The target was a DUF4402 domain-containing protein: MTIFSTMRRAGIPVLACLLALPALADEPGGLVTGSFGDQPLELTVAPELSGATIIGNYADASLLASQMEGDQGPVNLELTINGELPAPGEMALTITFARDMGRNWTGDQDSLTLTLEEFTPGDGIVALKGTLTGQVSGGPSSETRPVTFSFDTRLEELD

The starting binder was a nanobody, numbered sequentially along its chain: EVQLVESGGGLVQAGGSLRLSCAASGFFVKVRVMGWYRQAPGKQRVVVASIGMRGSTEYPDSVKGRFTISRDNAKNTVYLQMNSLKPEDTAVYYCAKIDAVGGEPDHWGQGTQVTVSS

The two are predicted to dock like this:
């Protein structure tokens, strides 16, 4: 992320900026939106802690996203995906609530279903889009919670 | 299936060196935070080195300057070069795939014993 993108917004009309911003589609970032149980979440990708690669038809990605909140503390989400396209067979989801340190909510391909809509490299970026539904486990009694997430993200392609 | 297989442990005299290897399968080490941990008898497993997706490394003060983590992405392998070994470095050493969200390992290898004799 460069200072040039910030400085260019200072003098450009909003409508002209919308028409002239293909560069936002080329930067790492994006959103993971959905729910943990009945709690809605909107998490922003942390580009410096996320990345992806594809070698031949084998894909591997690690996506980290966070929702920062005032009194409740941050919620962090990590999604890893690996396997052969178009339907990678392995995944792991971890959700951590910062105020409940030491308790992670986790799921994998045995309890989650991934629908991968895009895993596309280009220009040093991997576009990663899809949905994830199912169950995660955590808490003191190995509780379960339903989750539904949609992700529309762009991750740095790692060499 | 994620697998981590450590090798390279053994008996070494104090002041000596060892290089540990961790062969990974089921994922690419370059797209993960990887680490080395050790567990001395009767103690908790603690981190001794980590390497991030972009190559940054971290070490606790107890091993800084003596231990070096590295990786070979083409071989999908992570290494720990241990120099100037001391008897207090005696432990089982574990390779780990680290969850970036919580900073905790989510997969471990079986471990390799390192014994440093005085």
């Amino acid at each position: 992320m460069t200072i040039f993108s910030t400085m260019r917004r200072a003098g450009i009309p909003v409508l002209a900026c919308l028409l002239a911003l293909p560069a936002l589609a080329d930067e790492p970032g994006g959103l993971v939106t959905g729910s943990f149980g009945d709690q809605p979440l909107e998490l922003t990708v942390a580009p410096e802690l996320s990345g992806a690669t594809i070698i031949g038809n084998y894909a591997d990605a690690s996506l980290l996203a966070s929702q920062m909140e005032g009194d409740q503390g941050p919620v962090n989400l990590e999604l890893t995906i690996n396997g052969e396209l178009p339907a990678p067979g392995e995944m792991a989801l971890t959700i951590t609530f910062a105020r409940d340190m030491g308790r992670n909510w986790t799921g994998d391909q045995d309890s989650l279903t991934l629908t991968l809509e895009e895993f596309t490299p280009g220009d040093g970026i991997v576009a990663l889009k899809g949905t994830l539904t199912g169950q995660v486990s955590g808490g003191p009694s190995s509780e379960t919670r339903p989750v539904t997430f949609s992700f529309d993200t762009r991750l740095e392609e790692l060499d | 299936e994620v697998q981590l297989v450590e090798s390279g442990g053994g008996l070494v005299q104090a002041g000596g060196s060892l290089r540990l290897s961790c062969a990974a399968s089921g994922f690419f080490v370059k797209v993960r935070v990887m680490g080395w941990y050790r567990q001395a008898p009767g103690k908790q497993r603690v981190v001794v080195a980590s390497i991030g997706m972009r190559g940054s490394t971290e070490y606790p003060d107890s091993v800084k300057g003596r231990f070096t983590i590295s990786r070979d992405n083409a071989k999908n392998t992570v290494y720990l070069q241990m120099n100037s070994l001391k008897p207090e470095d005696t432990a089982v050493y574990y390779c780990a795939k680290i969850d970036a969200v919580g900073g905790e390992p989510d997969h471990w290898g079986q471990g390799t014993q390192v014994t440093v004799s005085s």

All structures and binding outcomes described here were computed, and none was measured.

## Step 1: R54G

With R54G made in the binder, recognition of the target was predicted to continue essentially unaltered. In CDR2, Arg54 had formed a salt bridge with target Glu156 and hydrogen bonds to the target backbone at Glu48 and Ser50. Glycine held no lasting contact, so these bonds apparently gave little net benefit. The starting design remained the baseline, the best design so far.

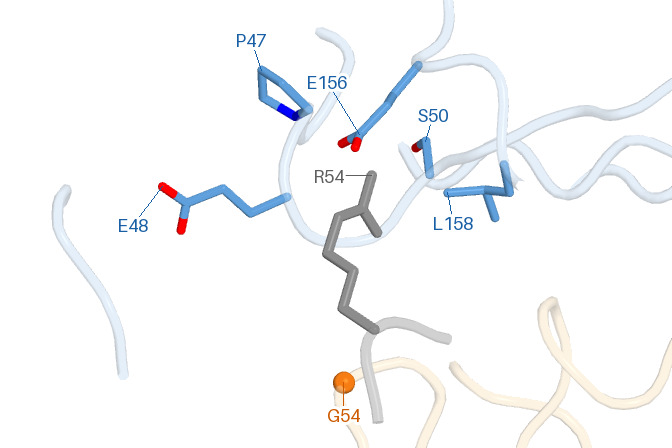
R54G near target Glu48, Ser50 and Glu156, with the old side chain in gray, the new in orange and target residues in blue. Throughout, dashed lines are the polar contacts of just the one model drawn; the text follows the consensus of the predictions, so the two can differ.

## Step 2: M53E

Following M53E, the target was expected to be bound worse than by the baseline. Met53 in CDR2 had rested against target Leu49, Ser50 and Leu158. The variant could not be placed reliably, but a carboxylate probably suited this leucine-lined patch poorly. Methionine stayed.

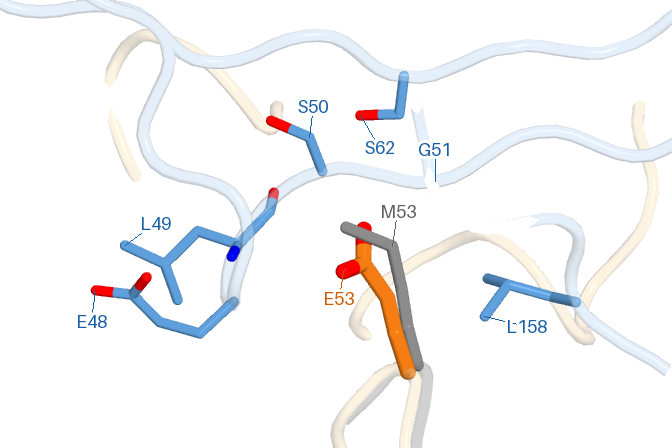
M53E, laid onto the earlier pose, beside target Leu49, Ser50 and Leu158.

## Step 3: F27A/F28D/V31I/V101T

Following F27A/F28D/V31I/V101T, the modelled complex was less stable, and the set was dropped. In CDR1, Phe27 had only grazed the target, whereas Phe28 had covered target Thr53, Ile55, Tyr58 and Asp60. Trading that ring for an acid beside target Asp60 was a plausible liability, although the pose was uncertain and no replacement was isolated.

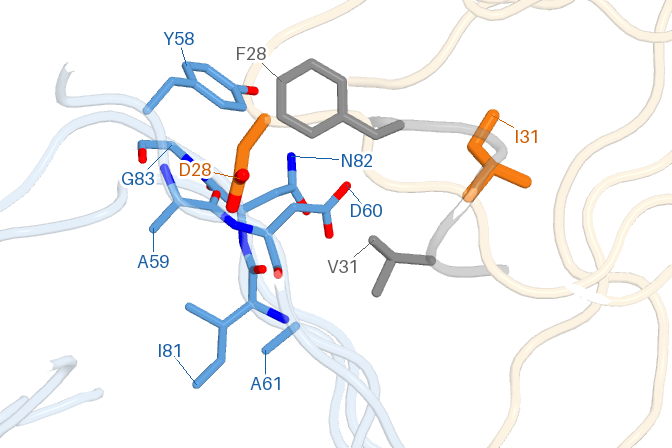
V31I and F28D, laid onto the earlier pose, near target Tyr58, Asp60 and Ala61.

## Step 4: G26T/V31I/R54D/V101E

What G26T/V31I/R54D/V101E did, basically, was reduce predicted binding. Binder Arg54 had paired with target Glu156, and Val101 in CDR3 had lain against target Leu64 and Glu78. Acids at these binder positions may have been repelled by the glutamates, but no dependable pose emerged to show this. The baseline stood.

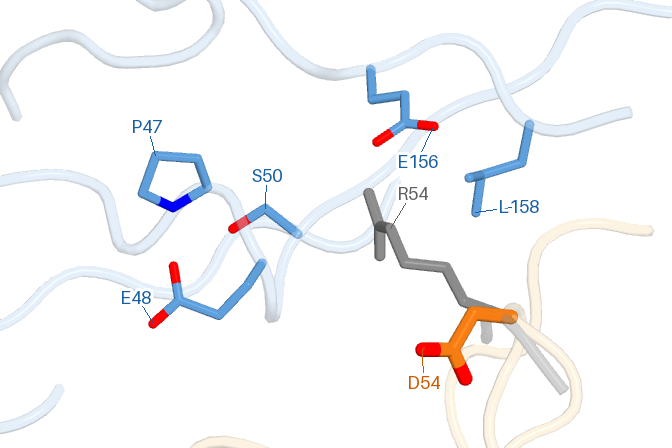
R54D, laid onto the earlier pose, near target Glu48 and Glu156.

## Step 5: D99E

With D99E made, predicted recognition stayed about the same. Asp99 in CDR3 had hydrogen-bonded to target Thr94 while sitting near the like charge of target Glu78. The longer glutamate preserved both the bond and the presumed repulsion, which could explain the tie. It was not adopted.

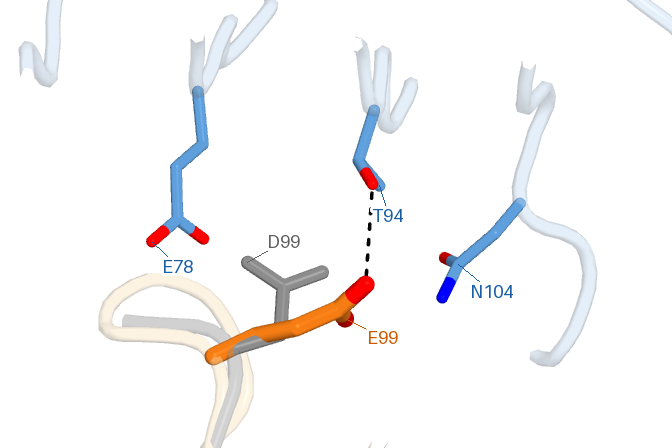
D99E beside target Glu78, Thr94 and Asn104.

## Step 6: G26N/K30L/A100R/V101L

Following G26N/K30L/A100R/V101L, the target was predicted to be bound less well than by the baseline, which was retained. Binder Gly26 and Ala100 had made backbone hydrogen bonds, Lys30 had touched target Thr53 and Asp159, and Val101 had met the target strand from Asn76 to Glu78. Added bulk or the loss of lysine may have mattered, but the variant's uncertain placement left the cause open.

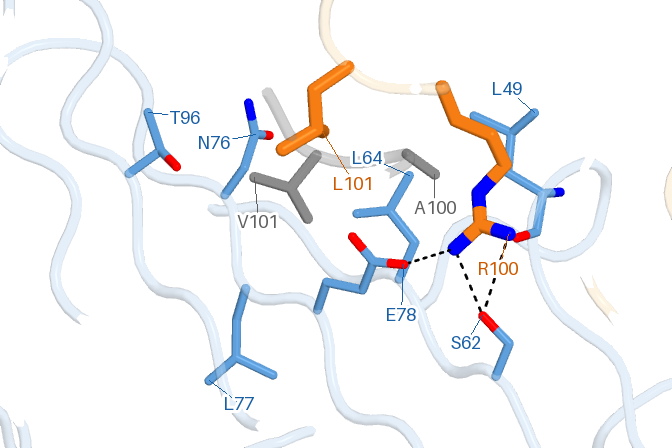
V101L and A100R near target Leu49, Leu64, Asn76 and Glu78.

## Step 7: A100L

Following A100L, the computed complex was more stable. Ala100 in CDR3 had offered only a backbone hydrogen bond to target Glu78. Leucine kept it and added packing against target Leu49 and Glu78, probably burying nonpolar surface that a methyl group could not reach. This variant became the baseline.

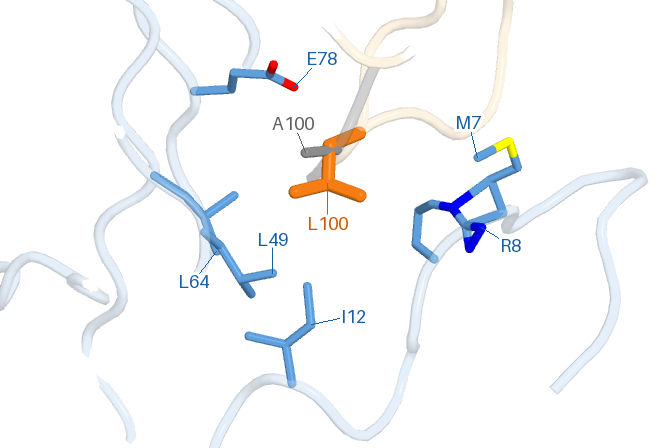
A100L among target Leu49, Leu64 and Glu78.

## Step 8: I98V

What I98V did was leave predicted binding much as it was. Neither isoleucine nor the smaller valine engaged the target consistently from this CDR3 position, so there was apparently little to gain or lose. Isoleucine stayed.

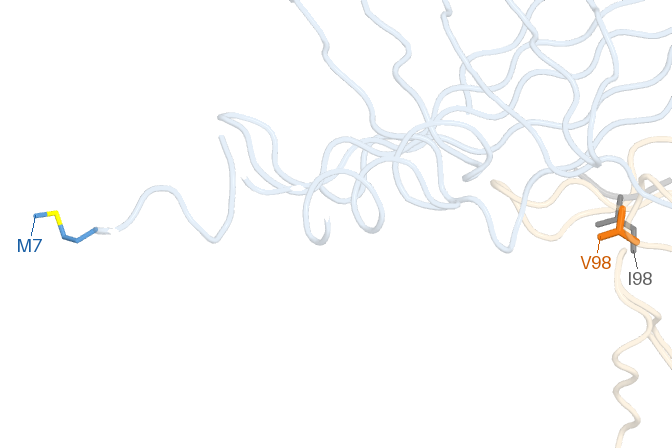
I98V shown with target Met7.

## Step 9: V31H

Once V31H was made, predicted recognition deteriorated. Val31 in CDR1 had nestled among target Ala52, Thr53, Asp60, Ala61 and Ser62. Histidine touched target Leu158 instead, the pose shifted, and binder Phe28 lost its packing against target Tyr58. The ring was probably too large for the site, and it was not kept.

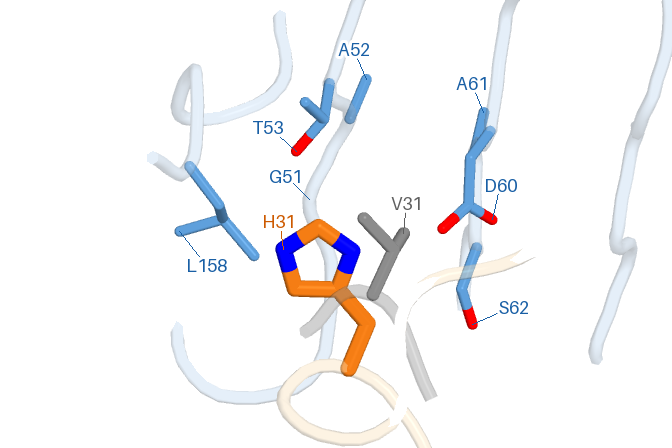
V31H near target Ala52, Thr53, Asp60 and Leu158.

## Step 10: K30R/V31Y/R54L/L100Q

Following K30R/V31Y/R54L/L100Q, the target was expected to be bound far worse than by the baseline, and the set was discarded. No trustworthy pose was obtained. Tyrosine may have crowded the site of binder Val31, while polar glutamine may have forfeited the packing of binder Leu100 against target Leu49. The individual effects could not be separated.

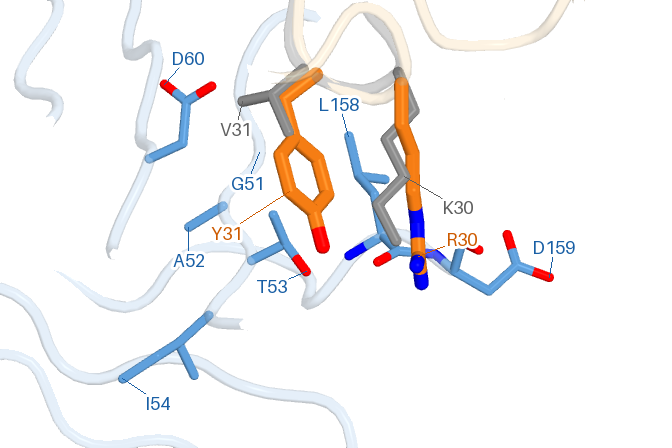
V31Y and K30R, laid onto the earlier pose, near target Thr53, Asp60 and Asp159.

## Step 11: V31N

Following V31N, the modelled complex was far more stable. Where valine had only packed, binder Asn31 hydrogen-bonded to target Thr53 and Asp60 while still touching target Ala52. A compact amide seemingly satisfied these polar groups without the bulk of a ring.

Elsewhere, binder Arg32 gained contact with target Ser62 and binder Glu104 bonded to target Asn104, although binder Arg54 lost its bond to target Ser50. Asn31 joined Leu100 in the baseline.

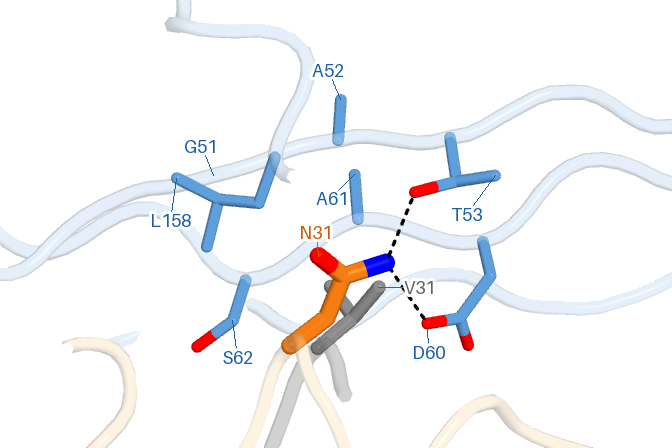
V31N beside target Ala52, Thr53 and Asp60.

## Step 12: K30Q/M53I/R54Y/D99H

What K30Q/M53I/R54Y/D99H did was cut predicted binding sharply. Binder Ile53 kept methionine's partners, Tyr54 replaced the salt bridge to target Glu156 with a hydrogen bond, and His99 bonded to target Glu78 instead of Thr94. Binder Gln30 lost lysine's contact with target Thr53 and its bond to the target Leu158 backbone, while binder Leu100 came away from target Leu49 and Leu64. Together the losses may have outweighed the new bonds. Nothing was carried forward.

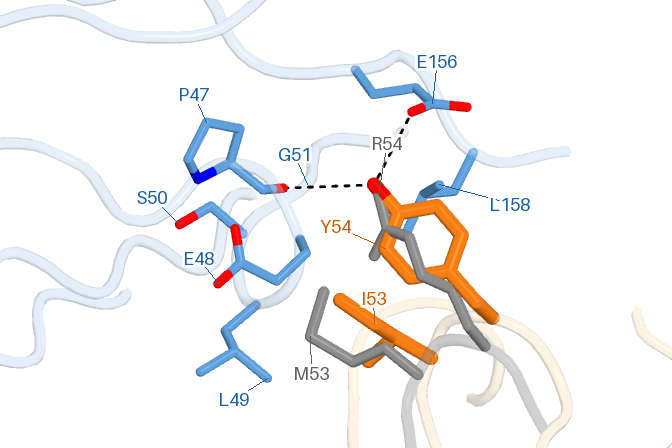
R54Y and M53I near target Glu48, Leu49, Glu156 and Leu158.

## Step 13: N31V/D99N/V101A/G102I

With N31V/D99N/V101A/G102I made, recognition was predicted to improve, and the set entered the baseline. In CDR3, Asn99 kept the hydrogen bond to target Thr94 and added one to target Glu78, where like charges had faced each other. The smaller Ala101 gave up contact with target Leu64 and bonded through its backbone to target Thr96 rather than Glu78. Binder Ile102 packed against target Thr94 and Asn104.

In CDR1, Val31 restored packing in place of asparagine's hydrogen bonds. Given step 11, the CDR3 replacements probably more than paid for that reversal, though none could be credited alone.

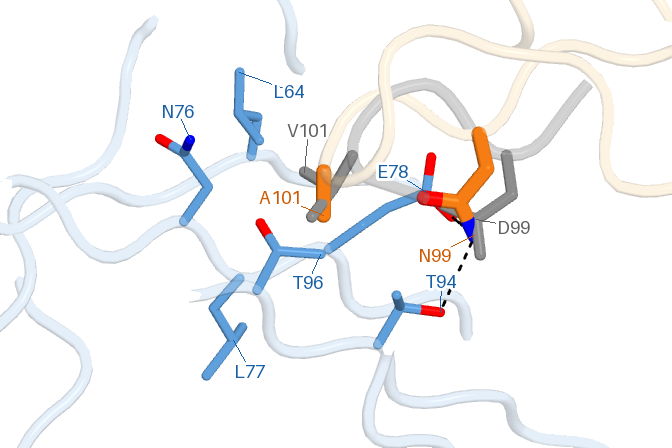
V101A and D99N near target Glu78, Thr94 and Thr96.

## Step 14: I102V

Following I102V, the target was predicted to be bound about as well as by the baseline. The shorter CDR3 side chain still touched target Asn104 but no longer reached target Thr94, suggesting that this contact mattered little. Isoleucine was retained.

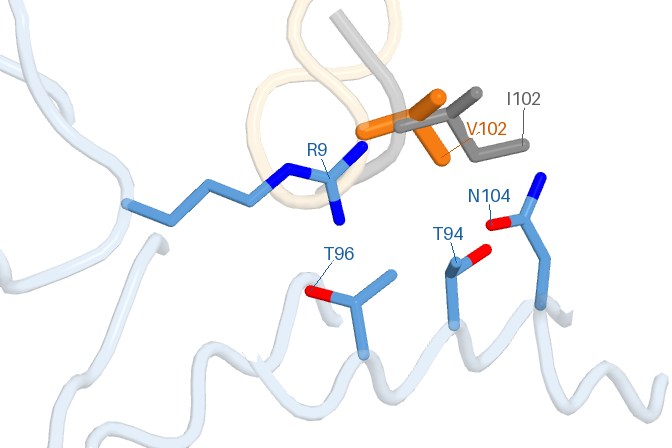
I102V beside target Thr94, Thr96 and Asn104.

## Step 15: G26D

Following G26D, the computed complex was about equally stable. In CDR1, Asp26 kept glycine's backbone hydrogen bond to target Asn82 and added one to target Tyr58, but brought its charge near target Glu90. Binder Lys97 gained a salt bridge to target Glu78, while binder Lys30 lost a bond to target Thr53. Gains and losses appeared to cancel, and glycine stayed.

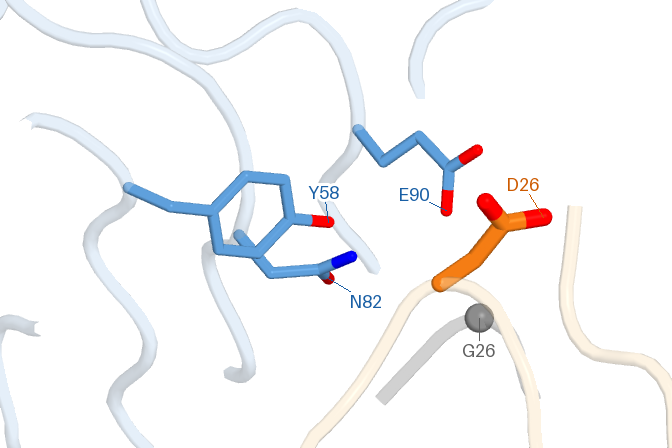
G26D near target Tyr58, Asn82 and Glu90.

## Step 16: A101S

What A101S did, basically, was leave expected binding as it was. Serine preserved alanine's CDR3 contacts and added hydrogen bonds to target Asn76, Thr94 and Thr96. A hydroxyl must shed water to make such bonds, and they may only have repaid that cost. The baseline kept alanine.

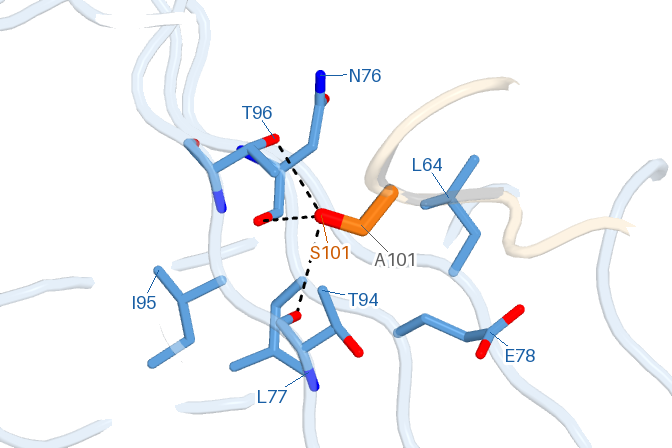
A101S among target Asn76, Glu78, Thr94 and Thr96.

## Step 17: F27L/R54S/L100I/A101F

Once F27L/R54S/L100I/A101F was made, predicted recognition deteriorated greatly. The pose shifted, binder Leu27 and Ser54 made no persistent contact, and Ile100 lacked leucine's backbone bond to target Glu78. Binder Phe101 touched target Leu64 and Asn76 but lost alanine's bond to target Thr96. Its ring may have displaced CDR3, although that replacement was not tested alone. The set was rejected.

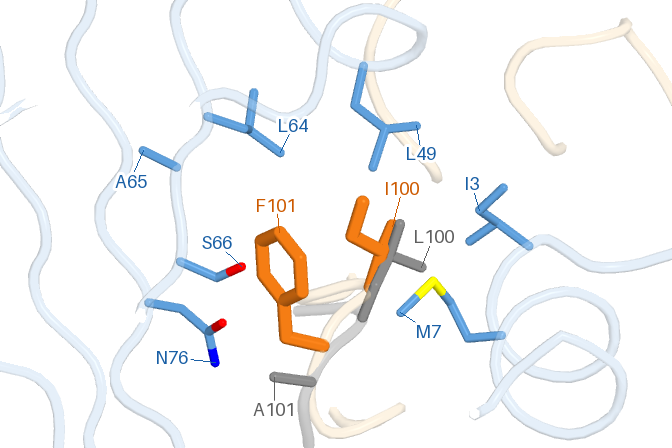
A101F and L100I near target Leu49, Leu64 and Asn76, with the old binder laid onto the new pose.

## What the predictions favored

The best design came from step 13: EVQLVESGGGLVQAGGSLRLSCAASGFFVKVRVMGWYRQAPGKQRVVVASIGMRGSTEYPDSVKGRFTISRDNAKNTVYLQMNSLKPEDTAVYYCAKINLAIGEPDHWGQGTQVTVSS

It differed from the start by D99N/A100L/V101A/G102I and was predicted to bind far better, with a confidently modelled interface.

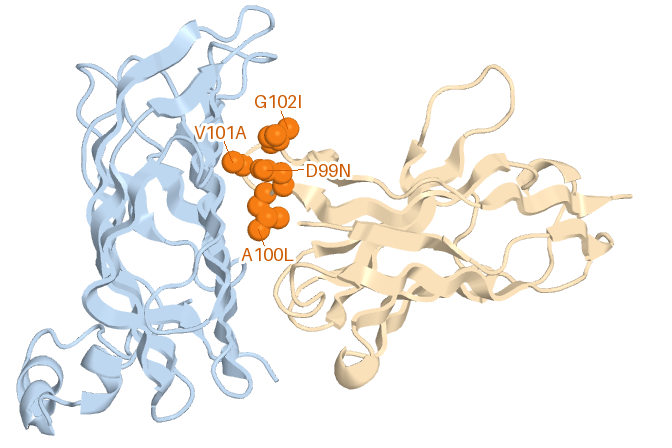
The whole final complex, with the target pale blue, the binder pale orange and side chains that differ from the start as orange spheres.

The predictions favored CDR3 residues that covered the target's nonpolar patches and met its acids with hydrogen bonds. Leucine at binder position 100, reaching target Leu49, helped on its own. A neutral amide at 99 facing target Glu78, a small residue at 101 and a branched nonpolar one at 102 were supported as a group, with serine at 101 or valine at 102 serving about equally well.

In CDR1, position 31 called for a compact side chain: valine served, and asparagine was strongly preferred in the direct comparison, though never tried with the final CDR3. The interface also rested on the binder's aromatic Phe28, its basic Lys30 and Arg32 near target Asp159 and Asp60, and its nonpolar Met53. Of these, only Met53 was replaced singly. Binder Arg54 seemed dispensable despite its bonds.

The predictions disfavored an acid at binder position 53 and a ring at 31. Less certainly, because they appeared only in combinations, acids at 28, 54 or 101 and bulky side chains at 101 were also choices to avoid.